# Recognition of a PadR family regulator by a minibinder

A protein surface that mixes charged and nonpolar groups poses a double problem: a partner must cover the nonpolar parts closely while compensating every polar group it takes out of water. Here the surface belongs to a bacterial PadR family transcriptional regulator, and the partner is a 63-residue minibinder.

Target sequence: MIRDFFLGFIRIHVLHHAAEHPVYGLSLIEELRRHGYALSPGTLYPILHGLAEAGYLRLEKRVVGGRVRKYYTSTARGRRALAAARTQITELVREVLGPPPQPSSPPLPSRPASRGVRGRRYRRGATRR

Starting binder: SRYLEVHERYQEEFGLYNDEAWKKFIDFLRENGFDADEDDDDESDDDEEYLDLLEEFIEKYGQ

Computed backbone of the complex, before any changes:
Amino acid sequence: MIRDFFLGFIRIHVLHHAAEHPVYGLSLIEELRRHGYALSPGTLYPILHGLAEAGYLRLEKRVVGGRVRKYYTSTARGRRALAAARTQITELVREVLGPPPQPSSPPLPSRPASRGVRGRRYRRGATRR
Amino acid sequence: SRYLEVHERYQEEFGLYNDEAWKKFIDFLRENGFDADEDDDDESDDDEEYLDLLEEFIEKYGQ
Repeated sequence: MIRDFFLGFIRIHVLHHAAEHPVYGLSLIEELRRHGYALSPGTLYPILHGLAEAGYLRLEKRVVGGRVRKYYTSTARGRRALAAARTQITELVREVLGPPPQPSSPPLPSRPASRGVRGRRYRRGATRR
Repeated sequence: SRYLEVHERYQEEFGLYNDEAWKKFIDFLRENGFDADEDDDDESDDDEEYLDLLEEFIEKYGQ
């Protein structure tokens, strides 16, 4: 369902941020909120735990301000998964959204017009294999 | 793991975005003697009391 789409997007966000620097739950909740994902900790913490169990993140416990806090960093497996996901995201954007609409002059930054063109799908026997 | 299984049940009962339910669970933990905080992600897989309380919370306040 739509829930599964957003869980997939959230996992990619987590892998992306963990590859840049160590992350912890509260920092990710705040970051995801900026991107429109108002997850509860009851959703995010199991995602972190599951990614660590699967070997995509490494858990490190640190003492900060007298409290133990779980930090997560990416593993080599996690970075490879992120690289593969980026390739698939690029293809999905091209197919679902198409090229950005050409603005009138002058061009405006940042927001695509959201009217992707889907008429460019074609039957695919294999990607490049 | 039991951690992921019980949290999946929690998400099925309360949804992915339900901050209110999570805050109630934190209050429930405090009532049962835990020093709990919303941003304190320090529970281990072998903390059976935490997971027992989470299951009890789901049963008491879920559908």

All structures and outcomes here come from computational prediction and remain untested by experiment. Each design is compared with its parent, the best design up to that point, and every swap is in the binder.

1. H7M/Y17D/D40P alters a first-helix histidine resting on target Pro46, a loop tyrosine against target Ala38 and Leu39, and a loop aspartate paired with target Arg67. The design is superior by the score and becomes the parent. Met7 additionally reaches target Gly42, Asp17 keeps the tyrosine's packing and adds a hydrogen bond to the target's Leu39 backbone, and Pro40 gives up the salt bridge. The new bond may help, but no swap is isolated.

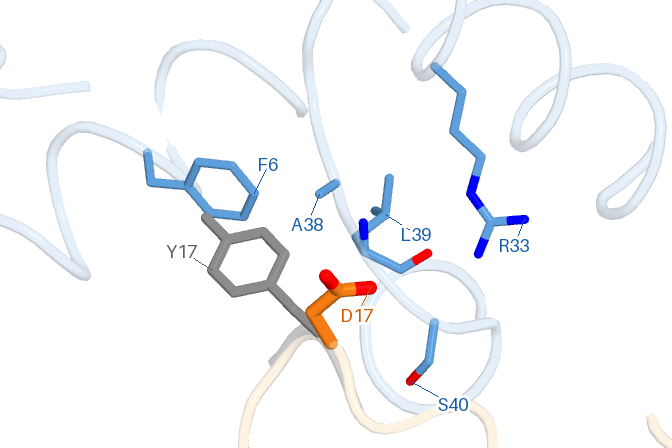
Y17D near target Arg33, Ala38, Leu39 and Ser40, with the old side chain gray, the new one orange and target residues blue. Only one of the repeated predictions is pictured each time, with dashes for its possible hydrogen bonds; the text follows the consensus of the predictions, so the two can differ.

2. In L4V/E38G, the leucine lies against target Pro46 and Gly50, while the glutamate only grazes target Leu26 and Arg67. Predicted affinity is much lower. Val4 hardly reaches the target helix, Gly38 has no lasting contact, and binder Asp39 and Asp41 lose hydrogen bonds. Valine is probably too short, though glycine may also loosen the loop.

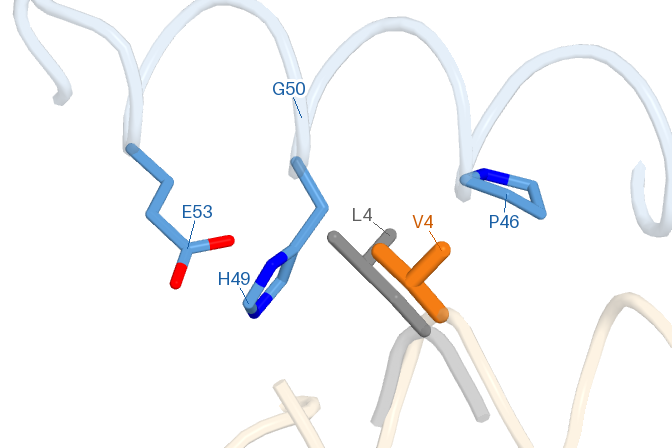
L4V beside target Pro46, His49, Gly50 and Glu53.

3. Y3M/L16H/D35Y replaces a tyrosine on target Pro46 and His49, an aspartate with no steady partner, and a loop leucine. That leucine nestles against target Arg3, Phe6 and Thr43, while its backbone hydrogen-bonds to target Ser40 and Thr43. The design ranks far lower, and the model cannot place it reliably. Disturbing two packing sites at once is a plausible cause.

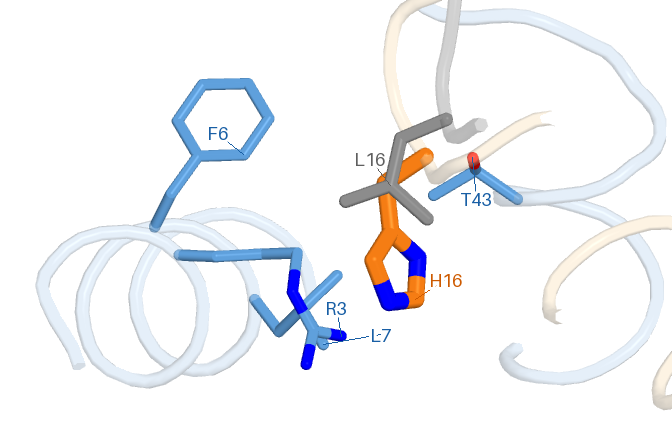
L16H with target Arg3, Phe6, Leu7 and Thr43.

4. L16I/D17Y changes the same leucine and its neighbor, the aspartate bonded to the backbone of target Leu39. The predicted effect is negative. Ile16 holds only target Thr43, and Tyr17 merely brushes the target loop. Both backbone bonds to that loop disappear, suggesting that isoleucine's branching near the main chain, the bulkier tyrosine, or both, spoil the fit.

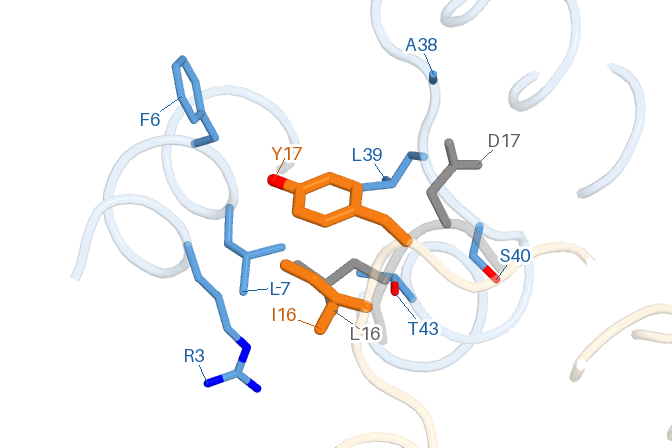
L16I/D17Y among target Arg3, Phe6, Ala38, Leu39, Ser40 and Thr43.

5. M7Y/W22M exchanges the methionine over target Gly42 and Pro46 and the second-helix tryptophan covering target Pro41, Gly42 and Tyr45. By the model, this design is much less likely to bind, and no dependable arrangement emerges. Glycine leaves a flat patch that a broad indole covers well; methionine may cover it poorly, or Tyr7 may crowd it.

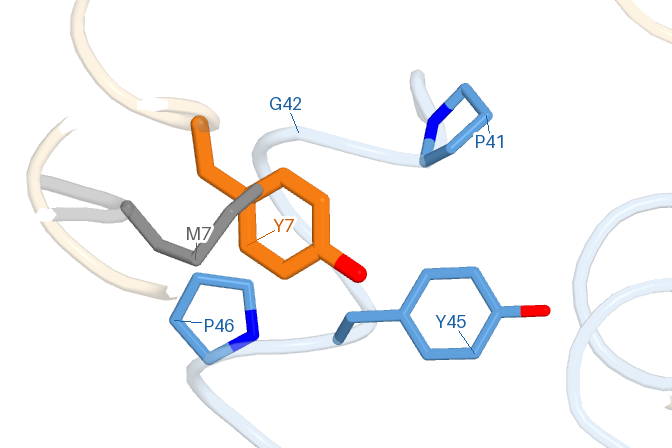
M7Y near target Pro41, Gly42, Tyr45 and Pro46.

6. M7H/P40D/D41E/E43F involves the same methionine, two loop residues without steady contacts (Pro40 and Glu43), and an aspartate touching target Tyr45, His49 and Lys70. The design ranks higher and is the new parent. His7 rests on target Pro46, and Glu41 bonds to the target's Gly25 backbone while packing against Tyr45 and Lys70. Asp40 and Phe43 add little direct contact, but binder Asp17 gains a salt bridge with target Arg33. Credit cannot be divided among the swaps.

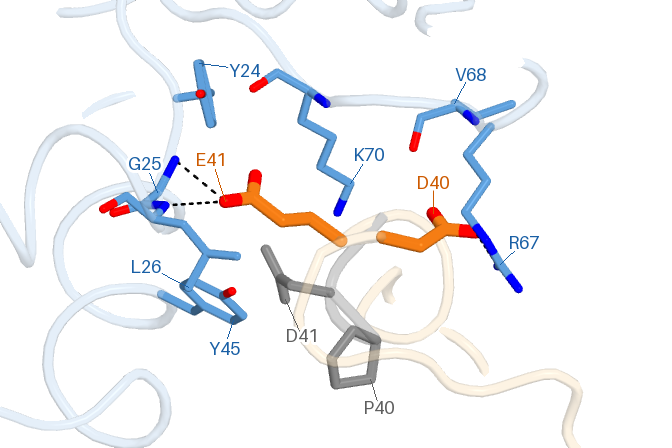
D41E and P40D near target Gly25, Tyr45, Arg67, Val68 and Lys70.

7. E8D/L16F/D42I changes a glutamate at the edge of target Arg3, the leucine against target Arg3, Phe6 and Thr43, and an aspartate that pairs with target Lys61 and touches Val68. The result is inferior by the score. Phe16 keeps the backbone bonds but trades target Phe6 for Leu7, while Asp8 and Ile42 find no steady partners. The ring may fit less well, or the loop may miss its negative charge.

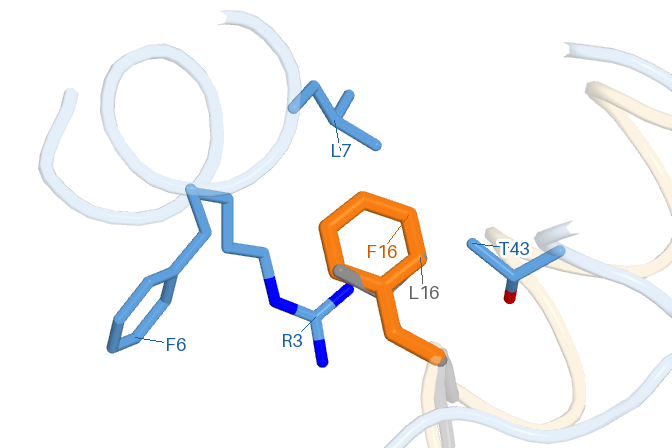
L16F with target Arg3, Phe6, Leu7 and Thr43.

8. S1R/D19E/E41Y/D45Q replaces a serine skimming target His49 and Glu53, an aspartate paired with target Arg33, the glutamate on target Gly25, Tyr45 and Lys70, and an aspartate bridging target Lys61 and Lys70. Predicted affinity is essentially unchanged, and the parent stays. Glu19 preserves its salt bridge, Arg1 and Tyr41 make only glancing contact, and Gln45 lies on target His49. Binder Asp42 picks up target Tyr45, His49 and Lys70, perhaps offsetting the losses.

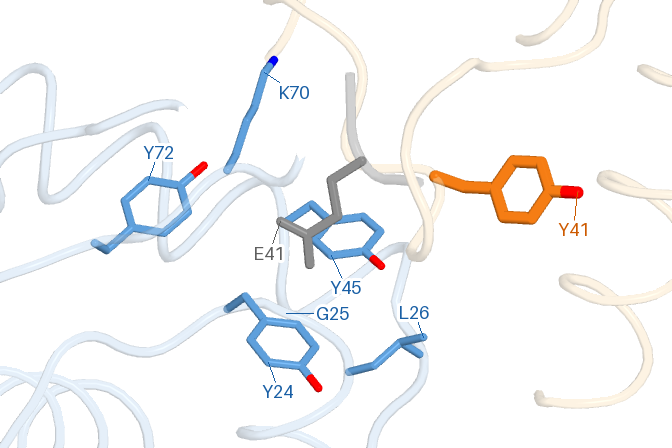
E41Y near target Gly25, Tyr45, Lys70 and Tyr72.

9. In Q11H/D39S/D45E, the first-helix glutamine hydrogen-bonds to target Arg3 and the Gly42 backbone and packs on Thr43. Asp39 touches target Leu26, and Asp45 bridges the target lysines. The predicted effect is strongly negative. His11 bonds to target Gly42 and Thr43 but loses Arg3, Ser39 and Glu45 scarcely engage, and binder Asp17 parts from target Arg33. Since design 8 tolerates losing the Asp45 bridges, suspicion falls more on positions 11 and 39.

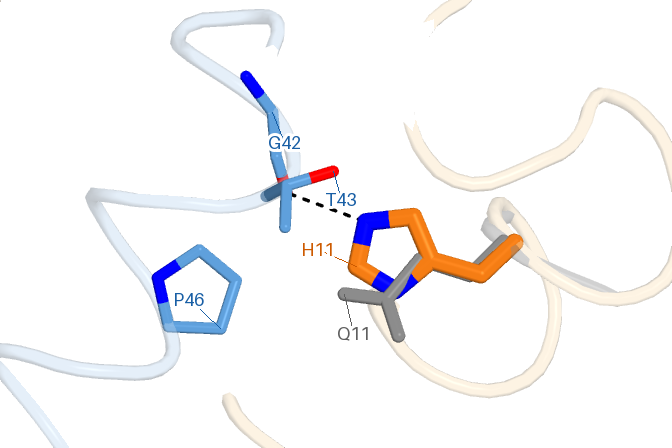
Q11H with target Gly42, Thr43 and Pro46, the old binder laid onto the new pose.

10. H7I/L16Q swaps the histidine on target Pro46 and the leucine against target Arg3, Phe6 and Thr43. This design is far inferior by the score, with no trustworthy placement on the target. Glutamine puts a polar amide where a hydrocarbon packs, and isoleucine offers no flat ring to the proline; either could be responsible.

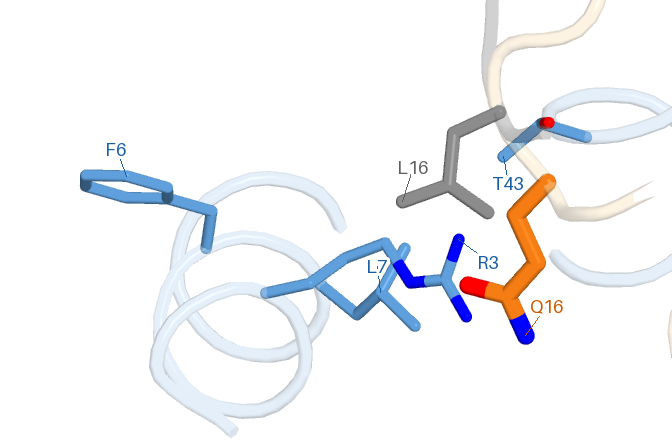
L16Q among target Arg3, Phe6, Leu7 and Thr43.

11. Y3L/D42F alters the tyrosine on target Pro46 and His49 and the aspartate at target Lys61 and Val68. The model finds the design less likely to bind. Leu3 touches the same residues as the tyrosine, whereas Phe42 has no stable contact. As in design 7, a hydrophobic residue at position 42 seems ill suited to a basic surface, although losing the aromatic ring at position 3 may also matter.

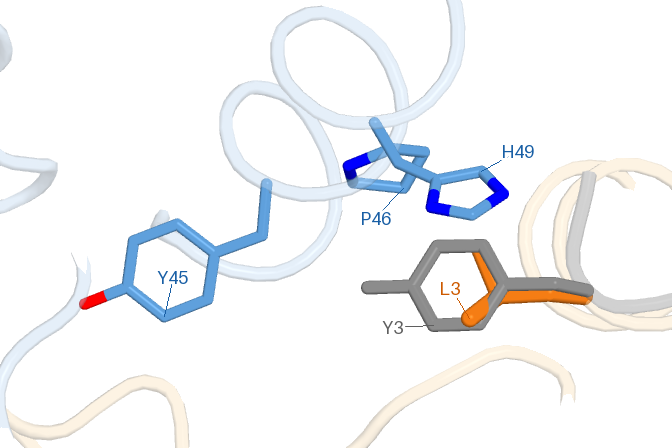
Y3L beside target Tyr45, Pro46 and His49.

12. Y3M/D37Y changes that tyrosine again, along with a loop aspartate that packs and pairs with target Arg67. Predicted affinity is lower. Met3 keeps target His49 but loses Pro46, and Tyr37 lies against the arginine without a charge to offer it. Both losses could contribute. The same methionine appears in design 3, so it probably does not explain that larger drop alone.

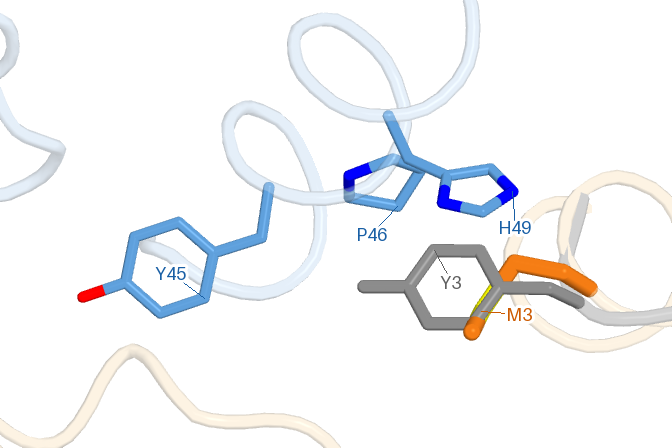
Y3M beside target Tyr45, Pro46 and His49.

13. L16P/D35E/E38I replaces the leucine against target Arg3, Phe6 and Thr43, an aspartate now paired with target Arg67, and a glutamate grazing target Leu26 and Tyr45. The design ranks much lower. Pro16 retains the backbone bonds but none of the packing, and neither Glu35 nor Ile38 holds the target. Backbone bonding at position 16 appears insufficient by itself, though the lost salt bridge may share the blame.

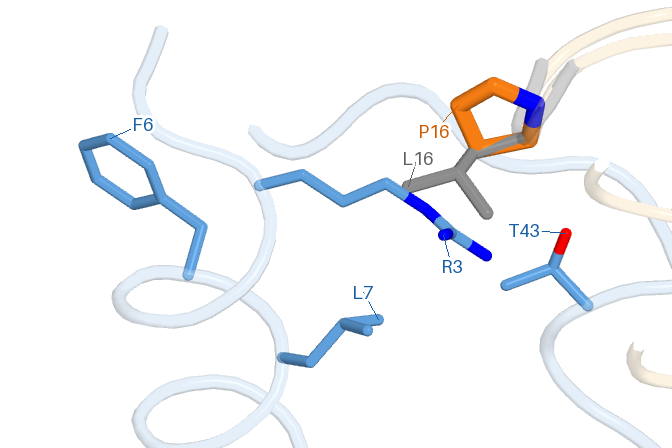
L16P with target Arg3, Phe6, Leu7 and Thr43.

14. F28Y/E41D concerns a second-helix phenylalanine with no steady target contact and the glutamate on target Gly25, Tyr45 and Lys70. The predicted effect is positive, and both swaps pass into the parent. Asp41 packs on and hydrogen-bonds to target Tyr45, while binder Asp42 leaves target Lys61 and Val68 for Tyr45 and Lys70. The shorter acid may seat the loop better; Tyr28 stays off the interface but could act indirectly.

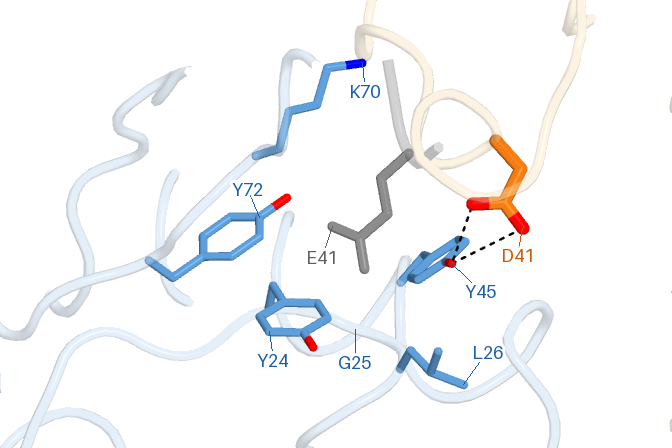
E41D near target Gly25, Tyr45, Lys70 and Tyr72.

15. H7K/Y10T swaps neighboring rings on the first helix, which lie on target Pro46 and Gly42 respectively. Binding is far less likely, by the model, and the binder's position is uncertain. A flexible, charged lysine and a small threonine probably leave this shallow patch poorly covered.

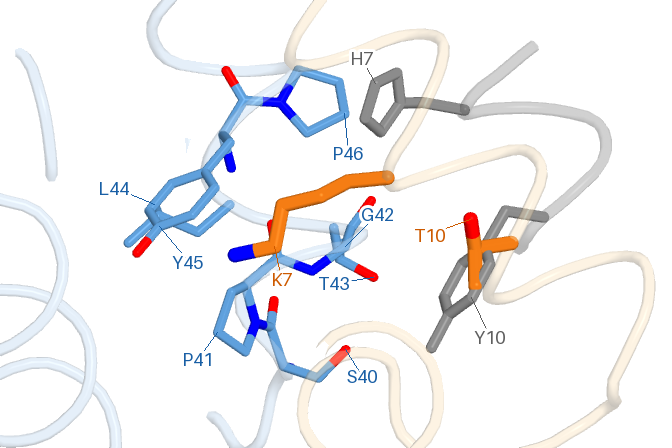
H7K/Y10T near target Pro41, Gly42, Thr43 and Pro46, the variant laid onto the earlier design's pose.

16. E8K/L16N/D19N changes the glutamate bordering target Arg3, the leucine against target Arg3, Phe6 and Thr43, and the aspartate paired with target Arg33. The design is inferior by the score. Asn16 keeps the backbone bonds and adds a bond to target Thr43 but loses Phe6. Lys8 has no steady partner, Asn19 lies on target Ser40, and target Arg33 loses its bridges to binder positions 17 and 19. Reduced packing and charge complementarity are both likely costs.

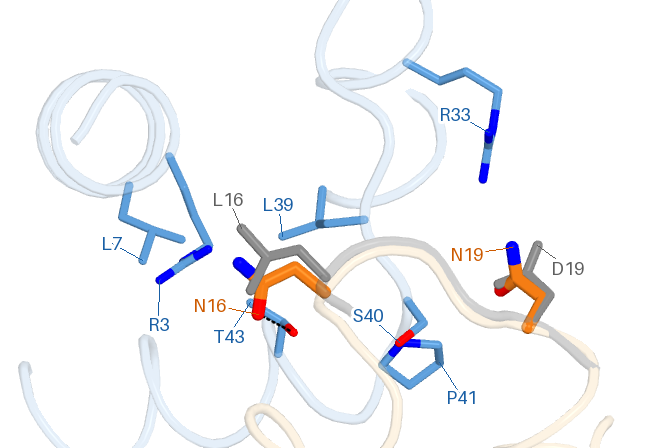
L16N/D19N among target Arg3, Arg33, Ser40 and Thr43.

Design 14 is the best overall, ranking far higher than the start with a confidently predicted interface. After reversions, its net changes are Y17D/F28Y/E43F, and only Asp17 among these steadily touches the target.

Final binder: SRYLEVHERYQEEFGLDNDEAWKKFIDYLRENGFDADEDDDDFSDDDEEYLDLLEEFIEKYGQ

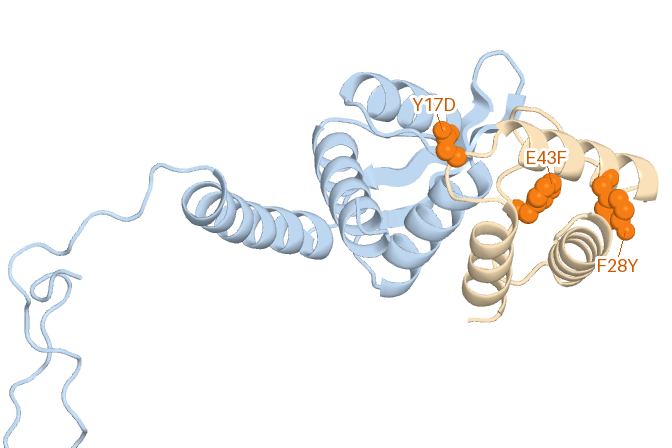
The final complex, with the target pale blue, the binder pale orange and side chains that differ from the start as orange spheres.

What the predictions favor is broad packing on the target helix from Pro41 to Gly50, flanked by acidic groups. Binder Tyr3, His7, Tyr10 and Trp22 supply flat rings, and Leu4 supplies nonpolar reach; methionine also serves at position 7. Gln11 links target Arg3 to the Gly42 backbone. Position 16 favors leucine, which combines packing on target Arg3, Phe6 and Thr43 with backbone bonds to Ser40 and Thr43. Every design replacing it ranks lower, though always with other swaps present.

At the margins, the model prefers aspartate at binder position 17 and either acid at 19, facing target Arg33, with aspartates at 41 and 42 near target Tyr45 and Lys70. This second acidic loop changes partners readily, so its individual salt bridges appear less essential. The changes to avoid, on this evidence, are shrinking the packing residues, placing tyrosine, isoleucine or lysine at position 7, and putting hydrophobic side chains at 42. Because every design combines swaps, these preferences remain inferences.